# Fitting a minibinder to a streptococcal alpha-amylase

A tryptophan lies on a β-strand of the cytoplasmic alpha-amylase from Streptococcus, in a site where aliphatic side chains mingle with polar loop residues. A 93-residue minibinder was varied against this site, each step starting from the best design so far. Nothing was tested at the bench, and all structures and changes in binding described here were computed.

Target, possibly a single domain of the enzyme: MAYGEQNDYFDDANCIGWVRSGAENQSPIAVLISNDQENSKSMFVGQEWANQTFVDLLENHQGQVTIDEEGYGQFPVSAASVSVWAANTI

Starting binder: RRRLYRLLFAVFNPDVDIAIEQDEDGRARGVYIDADGEVTISDDADGIDLDDIFDDDVLAEIEAAAEAEDREIRVRTDKNGDRVAFTVFPEPD

The two are predicted to dock like this:
């Protein structure tokens, strides 16, 4: 039950996202879809991930996202694209 | 079978399967995350069967959106009862 919980961010019809909770010690997954323009969305992944970096697993976006002290990441998505962000854990 | 549209979609369930359809060749990249959180990245989507993900009503909706050049993001339910989000782009050519 705890694994696979989803928080939806459907407040913008042209850019939606969601965050899937990770299991014990597993990275959360933050997904974004944009139907037109490059965009970004603030999504909560958890304070335990503060100061860690997230990367796009699809490599559609080259940047990294650093989670703030409140547990939020400012996740971007390229124009007409999808991105799937997970912690860049070593 | 070639597609005359690009399909961006993501399925949220115990396993996340995300594919980016690239053009009439059917090549796509996808991310698969299993129930243990293990990530697999696929650069070859020839084996992706949209009939396994989308029921006939949604497949018809995808094709109609492509013909209408309607890129509205849609959220539907896949065949397993899981949420899927998608958008359709016409091929650039």
């Amino acid at each position: 039950m705890a694994y696979g919980e989803q928080n939806d961010y459907f407040d913008d019809a042209n850019c939606i996202g969601w965050v899937r909770s990770g299991a014990e010690n597993q990275s959360p997954i933050a997904v974004l879809i944009s139907n037109d323009q490059e965009n970004s969305k603030s999504m909560f992944v958890g304070q335990e991930w503060a100061n860690q970096t997230f990367v796009d697993l699809l490599e559609n976006h080259q940047g990294q996202v650093t989670i703030d002290e409140e547990g939020y990441g400012q996740f971007p998505v390229s124009a007409a694209s999808v991105s799937v962000w997970a912690a860049n854990t070593i | 079978r070639r597609r005359l549209y690009r399909l961006l979609f993501a399925v949220f369930n115990p396993d996340v399967d995300i594919a980016i359809e690239q053009d009439e060749d059917g090549r796509a990249r996808g991310v698969y995350i299993d129930a243990d959180g293990e990530v697999t990245i696929s650069d070859d989507a020839d084996g992706i069967d949209l009939d396994d993900i989308f029921d006939d009503d949604v497949l018809a909706e995808i094709e109609a959106a492509a013909e209408a050049e309607d890129r509205e993001i849609r959220v539907r339910t896949d065949k397993n009862g899981d949420r899927v989000a998608f958008t359709v782009f016409p091929e650039p050519d």

Initially, binder Ala10, Phe12 and Ala85 met the tryptophan, target Trp18. Binder strands 2 to 4 covered target Leu57, Leu58, Val82 and Val84, while binder Arg71 and Arg83 formed salt bridges with target Asp36 and Asp8.

## Step 1: L8F and I18L

L8F with I18L lowered predicted affinity, and the pair was dropped. Binder Leu8, on strand 1, had rested against target Ser81, and binder Ile18, on strand 2, against target Val84. The variant could not be placed reliably, so crowding by the larger ring remained conjecture.

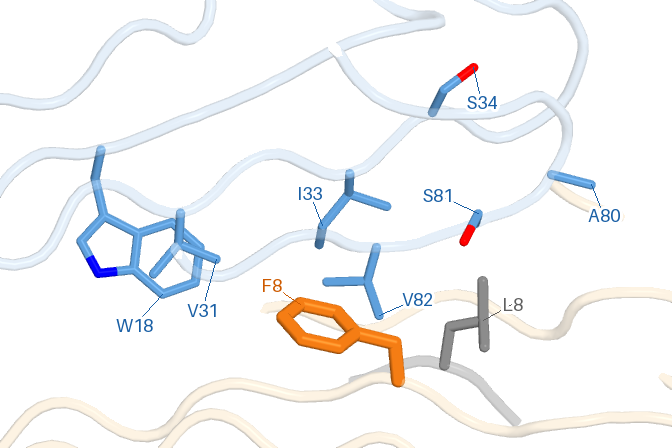
L8F, with the old side chain gray, the new one orange, and target residues including Ile33, Ser81 and Val82 blue. These views use one predicted model apiece and draw its polar contacts as dashes; a bond that most other predictions lack is treated as absent in the text.

## Step 2: L8N and F89T

After L8N and F89T, predicted affinity was essentially unchanged. Binder Asn8 hydrogen-bonded to the backbone of target Ala80, but binder Arg6 lost its bond there. On strand 6, the smaller Thr89 still met target Ala80 but no longer Asn35. Gains and losses may have cancelled, and the starting design stood.

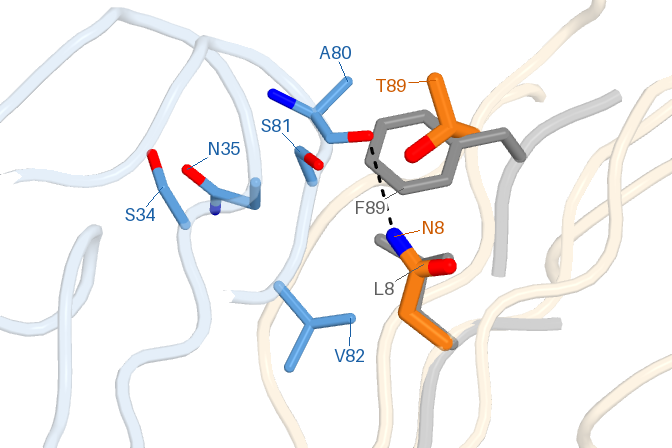
L8N and F89T beside target Asn35, Ala80 and Ser81.

## Step 3: V75I and F89I

V75I and F89I gave higher predicted affinity and were carried forward. Both isoleucines inherited their predecessors' partners: target Phe10 for position 75 on strand 5, and target Asn35 and Ala80 for position 89. Binder Arg71 also settled against target Asn35. A closer nonpolar fit was plausible, though neither mutation was tested alone.

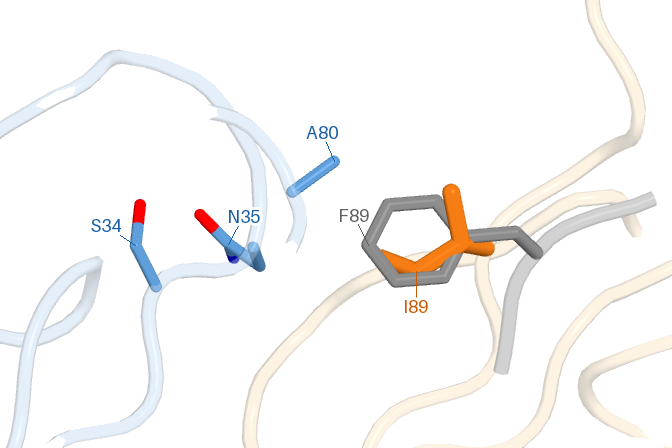
F89I with target Ser34, Asn35 and Ala80.

## Step 4: L8E, D17G and E21M

With L8E, D17G and E21M, predicted affinity was much lower, and all were discarded. On binder strand 2, Gly17 gave up a salt bridge to target Arg20, and Met21 traded a hydrogen bond to target Asn60 for packing against it and Leu58. Binder Glu8 stayed beside target Ser81, where its charge may have been poorly solvated. Binder Ile89 also lost touch with target Asn35.

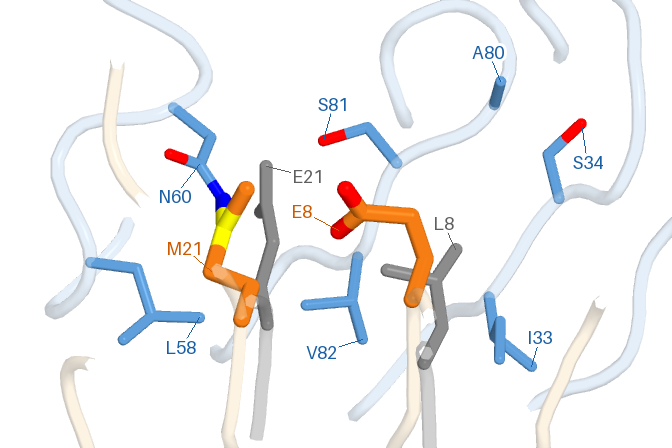
L8E and E21M among target Leu58, Asn60, Ser81 and Val82.

## Step 5: G37T and I41W

G37T and I41W, both on strand 4, sharply lowered predicted affinity and were rejected. Binder Thr37 lacked glycine's faint contact with target Gln26, and position 41 switched from target Leu57 to Leu58. The binder shifted, perhaps to accommodate the indole. Its Glu21 lost the hydrogen bond to target Asn60, and its Arg29 let go of target Leu58.

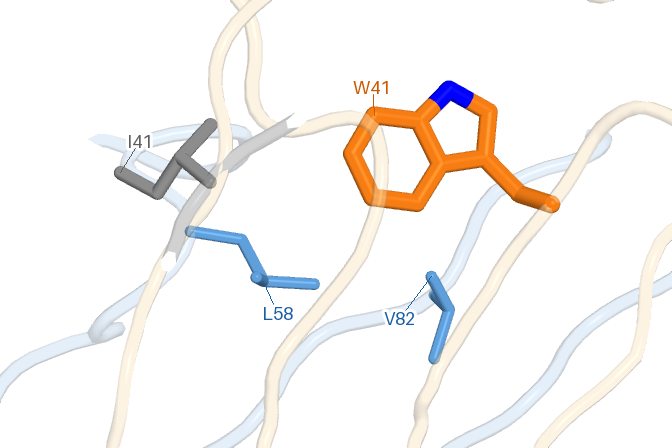
I41W near target Leu58 and Val82, with the old binder superposed on the new pose.

## Step 6: N13D, E21S and T87H

The combination N13D, E21S and T87H had lower predicted affinity and was set aside. Binder loop residue 13 lost its backbone hydrogen bond to target Arg20 and merely grazed target Gln6, while binder Ser21 preserved the bond to target Asn60. On strand 6, His87 met target Asn35 as threonine had, but binder Arg71 and Ile89 stopped packing there, possibly crowded by the ring.

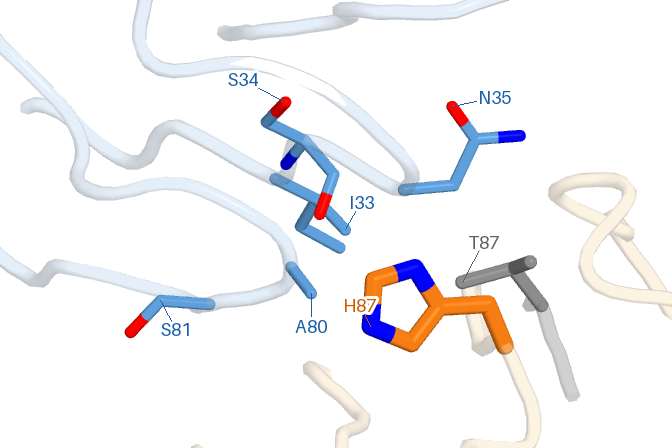
T87H alongside target Ile33, Asn35 and Ala80.

## Step 7: F12I and E24A

F12I and E24A, both in loops, raised predicted affinity and joined the best design so far. Binder Phe12 had touched target Gln6, Phe10 and Trp18, whereas Ile12 kept only the tryptophan. Position 24 had no lasting target contact before or after. The contacts did not explain the gain.

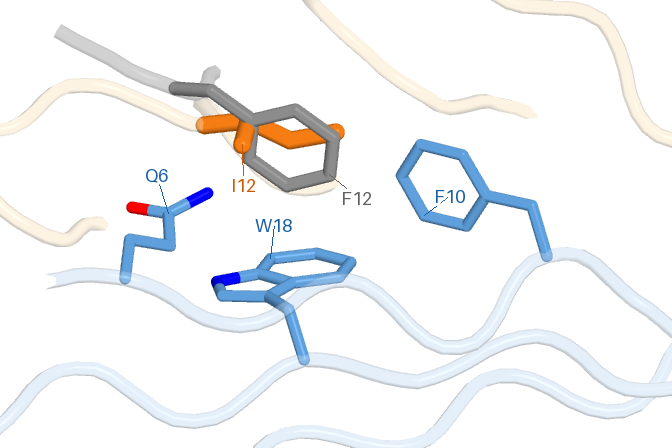
F12I with target Gln6, Phe10 and Trp18.

## Step 8: A10E, N13G and P14A

A10E, N13G and P14A made predicted affinity far lower and were abandoned. Binder Ala10, on strand 1, had lain against target Trp18. In the following loop, Asn13 had brushed target Arg20, and the backbone of binder Pro14 had bonded to it. No dependable complex emerged, but a charge beside the indole or a floppier loop could have been responsible.

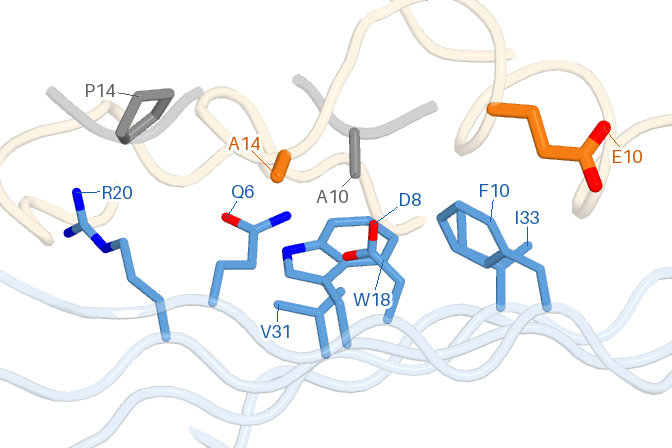
P14A and A10E near target Trp18 and Arg20, with the variant superposed on the earlier pose.

## Step 9: D17E and I73N

Following D17E and I73N, predicted affinity fell, and neither was kept. Binder Glu17 maintained the salt bridge to target Arg20. Binder Ile73, in a loop, had nestled among target Asn14, Ile16 and Asn35; asparagine still touched the latter two and bonded to the backbone of target Ala13 and Asn14. Those bonds may not have repaid the cost of stripping water from an amide.

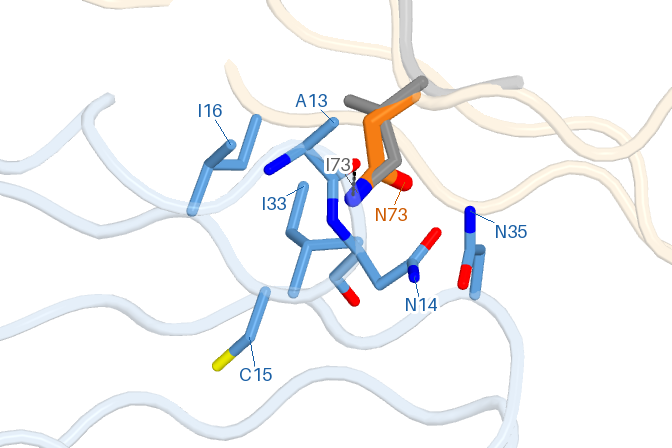
I73N among target Ala13, Asn14, Ile16 and Asn35.

## Step 10: R29P and A85W

R29P with A85W brought a large drop in predicted affinity and went no further. Proline, poorly suited to strands, removed the hydrogen bond from position 29 on strand 3 to the backbone of target Leu58, and binder Val31 parted from target Leu57. On strand 6, Trp85 pressed against target Ile16 and Ile33, which alanine had only skimmed. Whether that bulk helped or hurt could not be separated from the proline's effect.

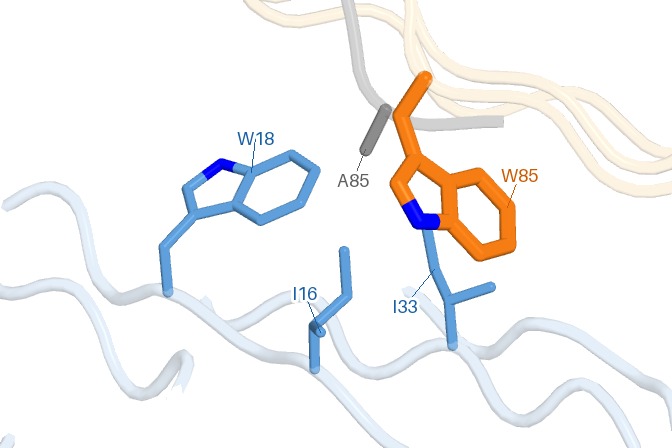
A85W beside target Ile16, Trp18 and Ile33.

## Step 11: L8I and D36N

With L8I and D36N, predicted affinity rose, and both were retained. Where leucine had met target Ser81, binder Ile8 also reached target Ile33 and Val82, and binder Glu21 gained contact with that valine. Binder loop residue 36 kept its backbone bond to target Gln26. The β-branched isoleucine seemed to fit its nonpolar neighbours better, although removing the aspartate's charge could also have mattered.

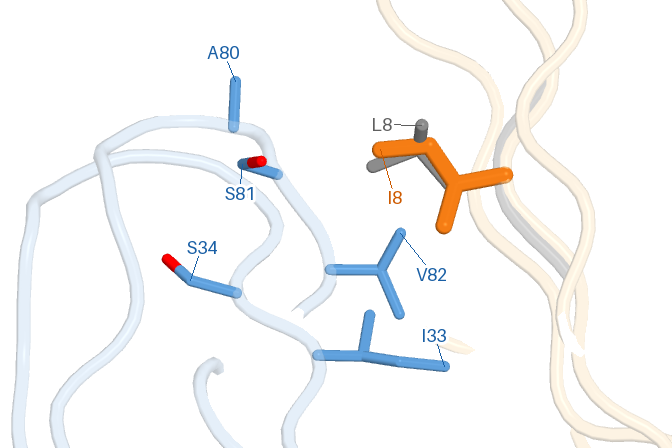
L8I with target Ile33, Ser81 and Val82.

## Step 12: R6I, A19L and V31D

R6I, A19L and V31D left predicted affinity much lower and were discarded. Binder Arg6 had bonded to the backbone of target Ala80, binder Ala19 had lightly touched target Val82 and Val84, and binder Val31 had covered target Leu57 and Leu58. A carboxylate on strand 3 facing leucines was a likely liability, but the variant's placement was too uncertain to tell.

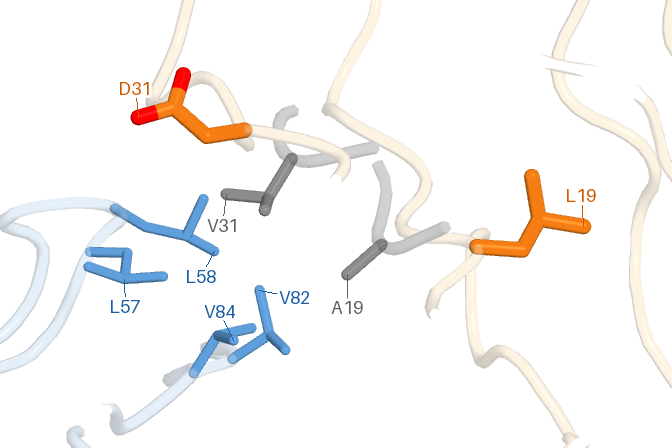
V31D and A19L near target Leu57, Leu58, Val82 and Val84.

## Step 13: I8M and D17F

For I8M and D17F, predicted affinity was lower, so the best design so far stood. Binder Met8 exchanged target Ile33 for Ala80. Binder Phe17 reached target Trp18 and Val31 but forfeited the salt bridge to target Arg20, which also lost its bond to the backbone of binder Asp15. New contacts, including a salt bridge between binder Arg29 and target Glu59, apparently did not compensate.

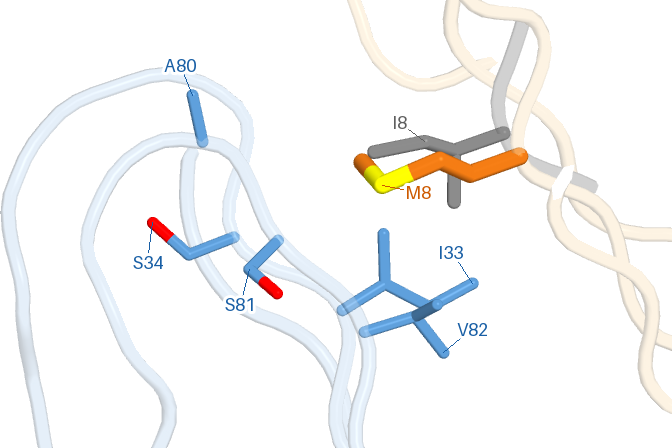
I8M among target Ile33, Ala80, Ser81 and Val82.

## Step 14: A35I and R83M

A35I and R83M greatly lowered predicted affinity and were dropped. The backbone of binder Ala35, in a loop, had bonded to target Tyr3, and binder Arg83, on strand 6, had paired with target Asp8. Methionine cannot form that salt bridge, a possible cause, though no trustworthy structure was available to check it.

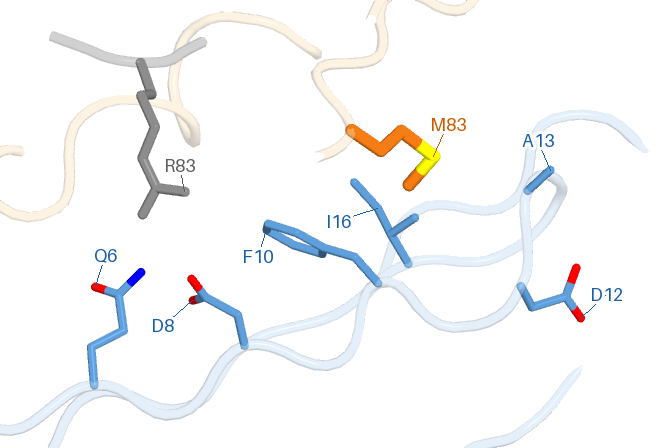
R83M near target Asp8 and Phe10, with the variant superposed on the earlier pose.

## Step 15: A19I, A35M and I41W

Together, A19I, A35M and I41W gave far lower predicted affinity and were rejected. Binder Ala19 had only grazed target Val82 and Val84, as binder Ile41 had target Leu57, while binder Ala35 held its bond to target Tyr3. The new arrangement was unresolved. Every mutation added bulk, and Trp41 had also featured in step 5, suggesting limited room.

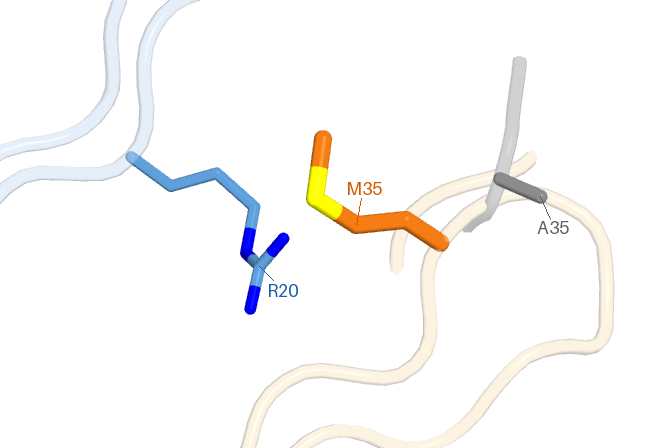
A35M with target Arg20.

## Step 16: D17T, A35E and E38N

D17T, A35E and E38N yielded higher predicted affinity and were adopted. Binder Thr17 replaced the salt bridge to target Arg20 with a hydrogen bond and also met target Ile29, as suits a residue bearing both hydroxyl and methyl groups. Binder Glu35 lost the backbone bond and just brushed target Tyr3 and Gln26, while position 38 on strand 4 still had no steady partner.

Elsewhere, binder Ile12, Pro14 and Val31 gained target Phe10, Gln6 and Val84, respectively. Binder Pro14 and Asp15 lost their backbone bonds to target Arg20, and binder Val39 left target Leu57. The added packing may have outweighed these losses, but no single mutation could be credited.

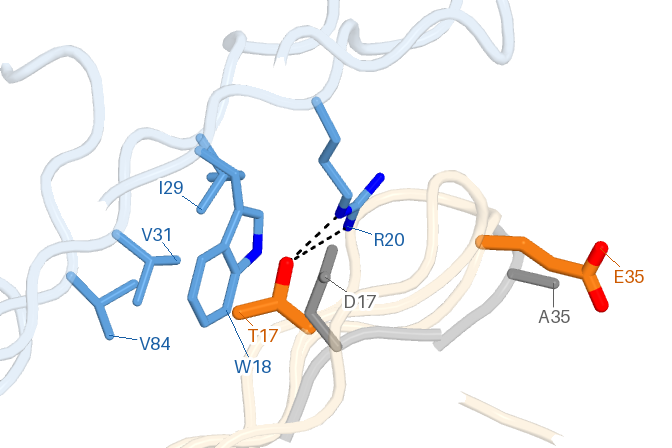
D17T and A35E with target Trp18, Arg20 and Ile29.

## The resulting design and the target's preferences

Step 16 produced the best design overall, with a confidently modelled interface and far higher predicted affinity than the start. It carried L8I, F12I, D17T, E24A, A35E, D36N, E38N, V75I and F89I.

Final binder: RRRLYRLIFAVINPDVTIAIEQDADGRARGVYIDENGNVTISDDADGIDLDDIFDDDVLAEIEAAAEAEDREIRIRTDKNGDRVAFTVIPEPD

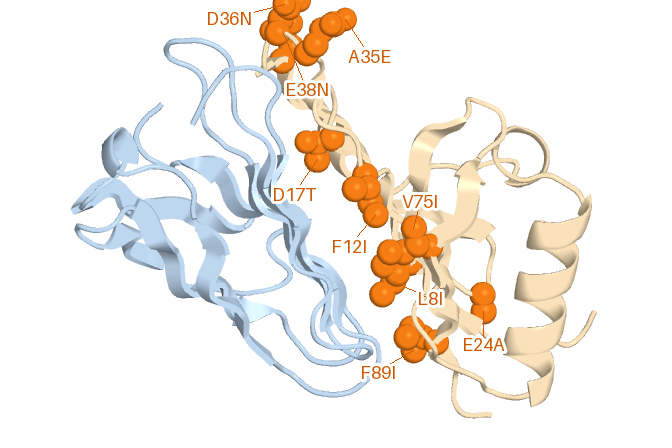
The final complex, with the target pale blue, the binder pale orange, and side chains that differ from the start as orange spheres.

Because mutations always came in groups, the preferences at individual positions are inferences. The predictions favored compact nonpolar side chains across the core: binder Ala10, Ile12 and Ala85 around target Trp18, binder Ile8 against target Ile33 and Val82, and binder Val31 over target Leu57 and Leu58. Binder isoleucines 73, 75 and 89 covered target Ile16, Phe10 and Ala80, respectively.

Around this core, they favored polar partners: binder Thr17 for target Arg20, a hydrogen-bonding residue at binder position 21 for target Asn60, binder Arg6 and Arg29 for the target backbone, and binder Arg71 and Arg83 for target Asp36 and Asp8. They disfavored variants that put acids at binder positions 8, 10 or 31, asparagine at 73, proline at 29, or extra bulk at 19 or 41, as well as those that gave up the polar link from position 17 to target Arg20.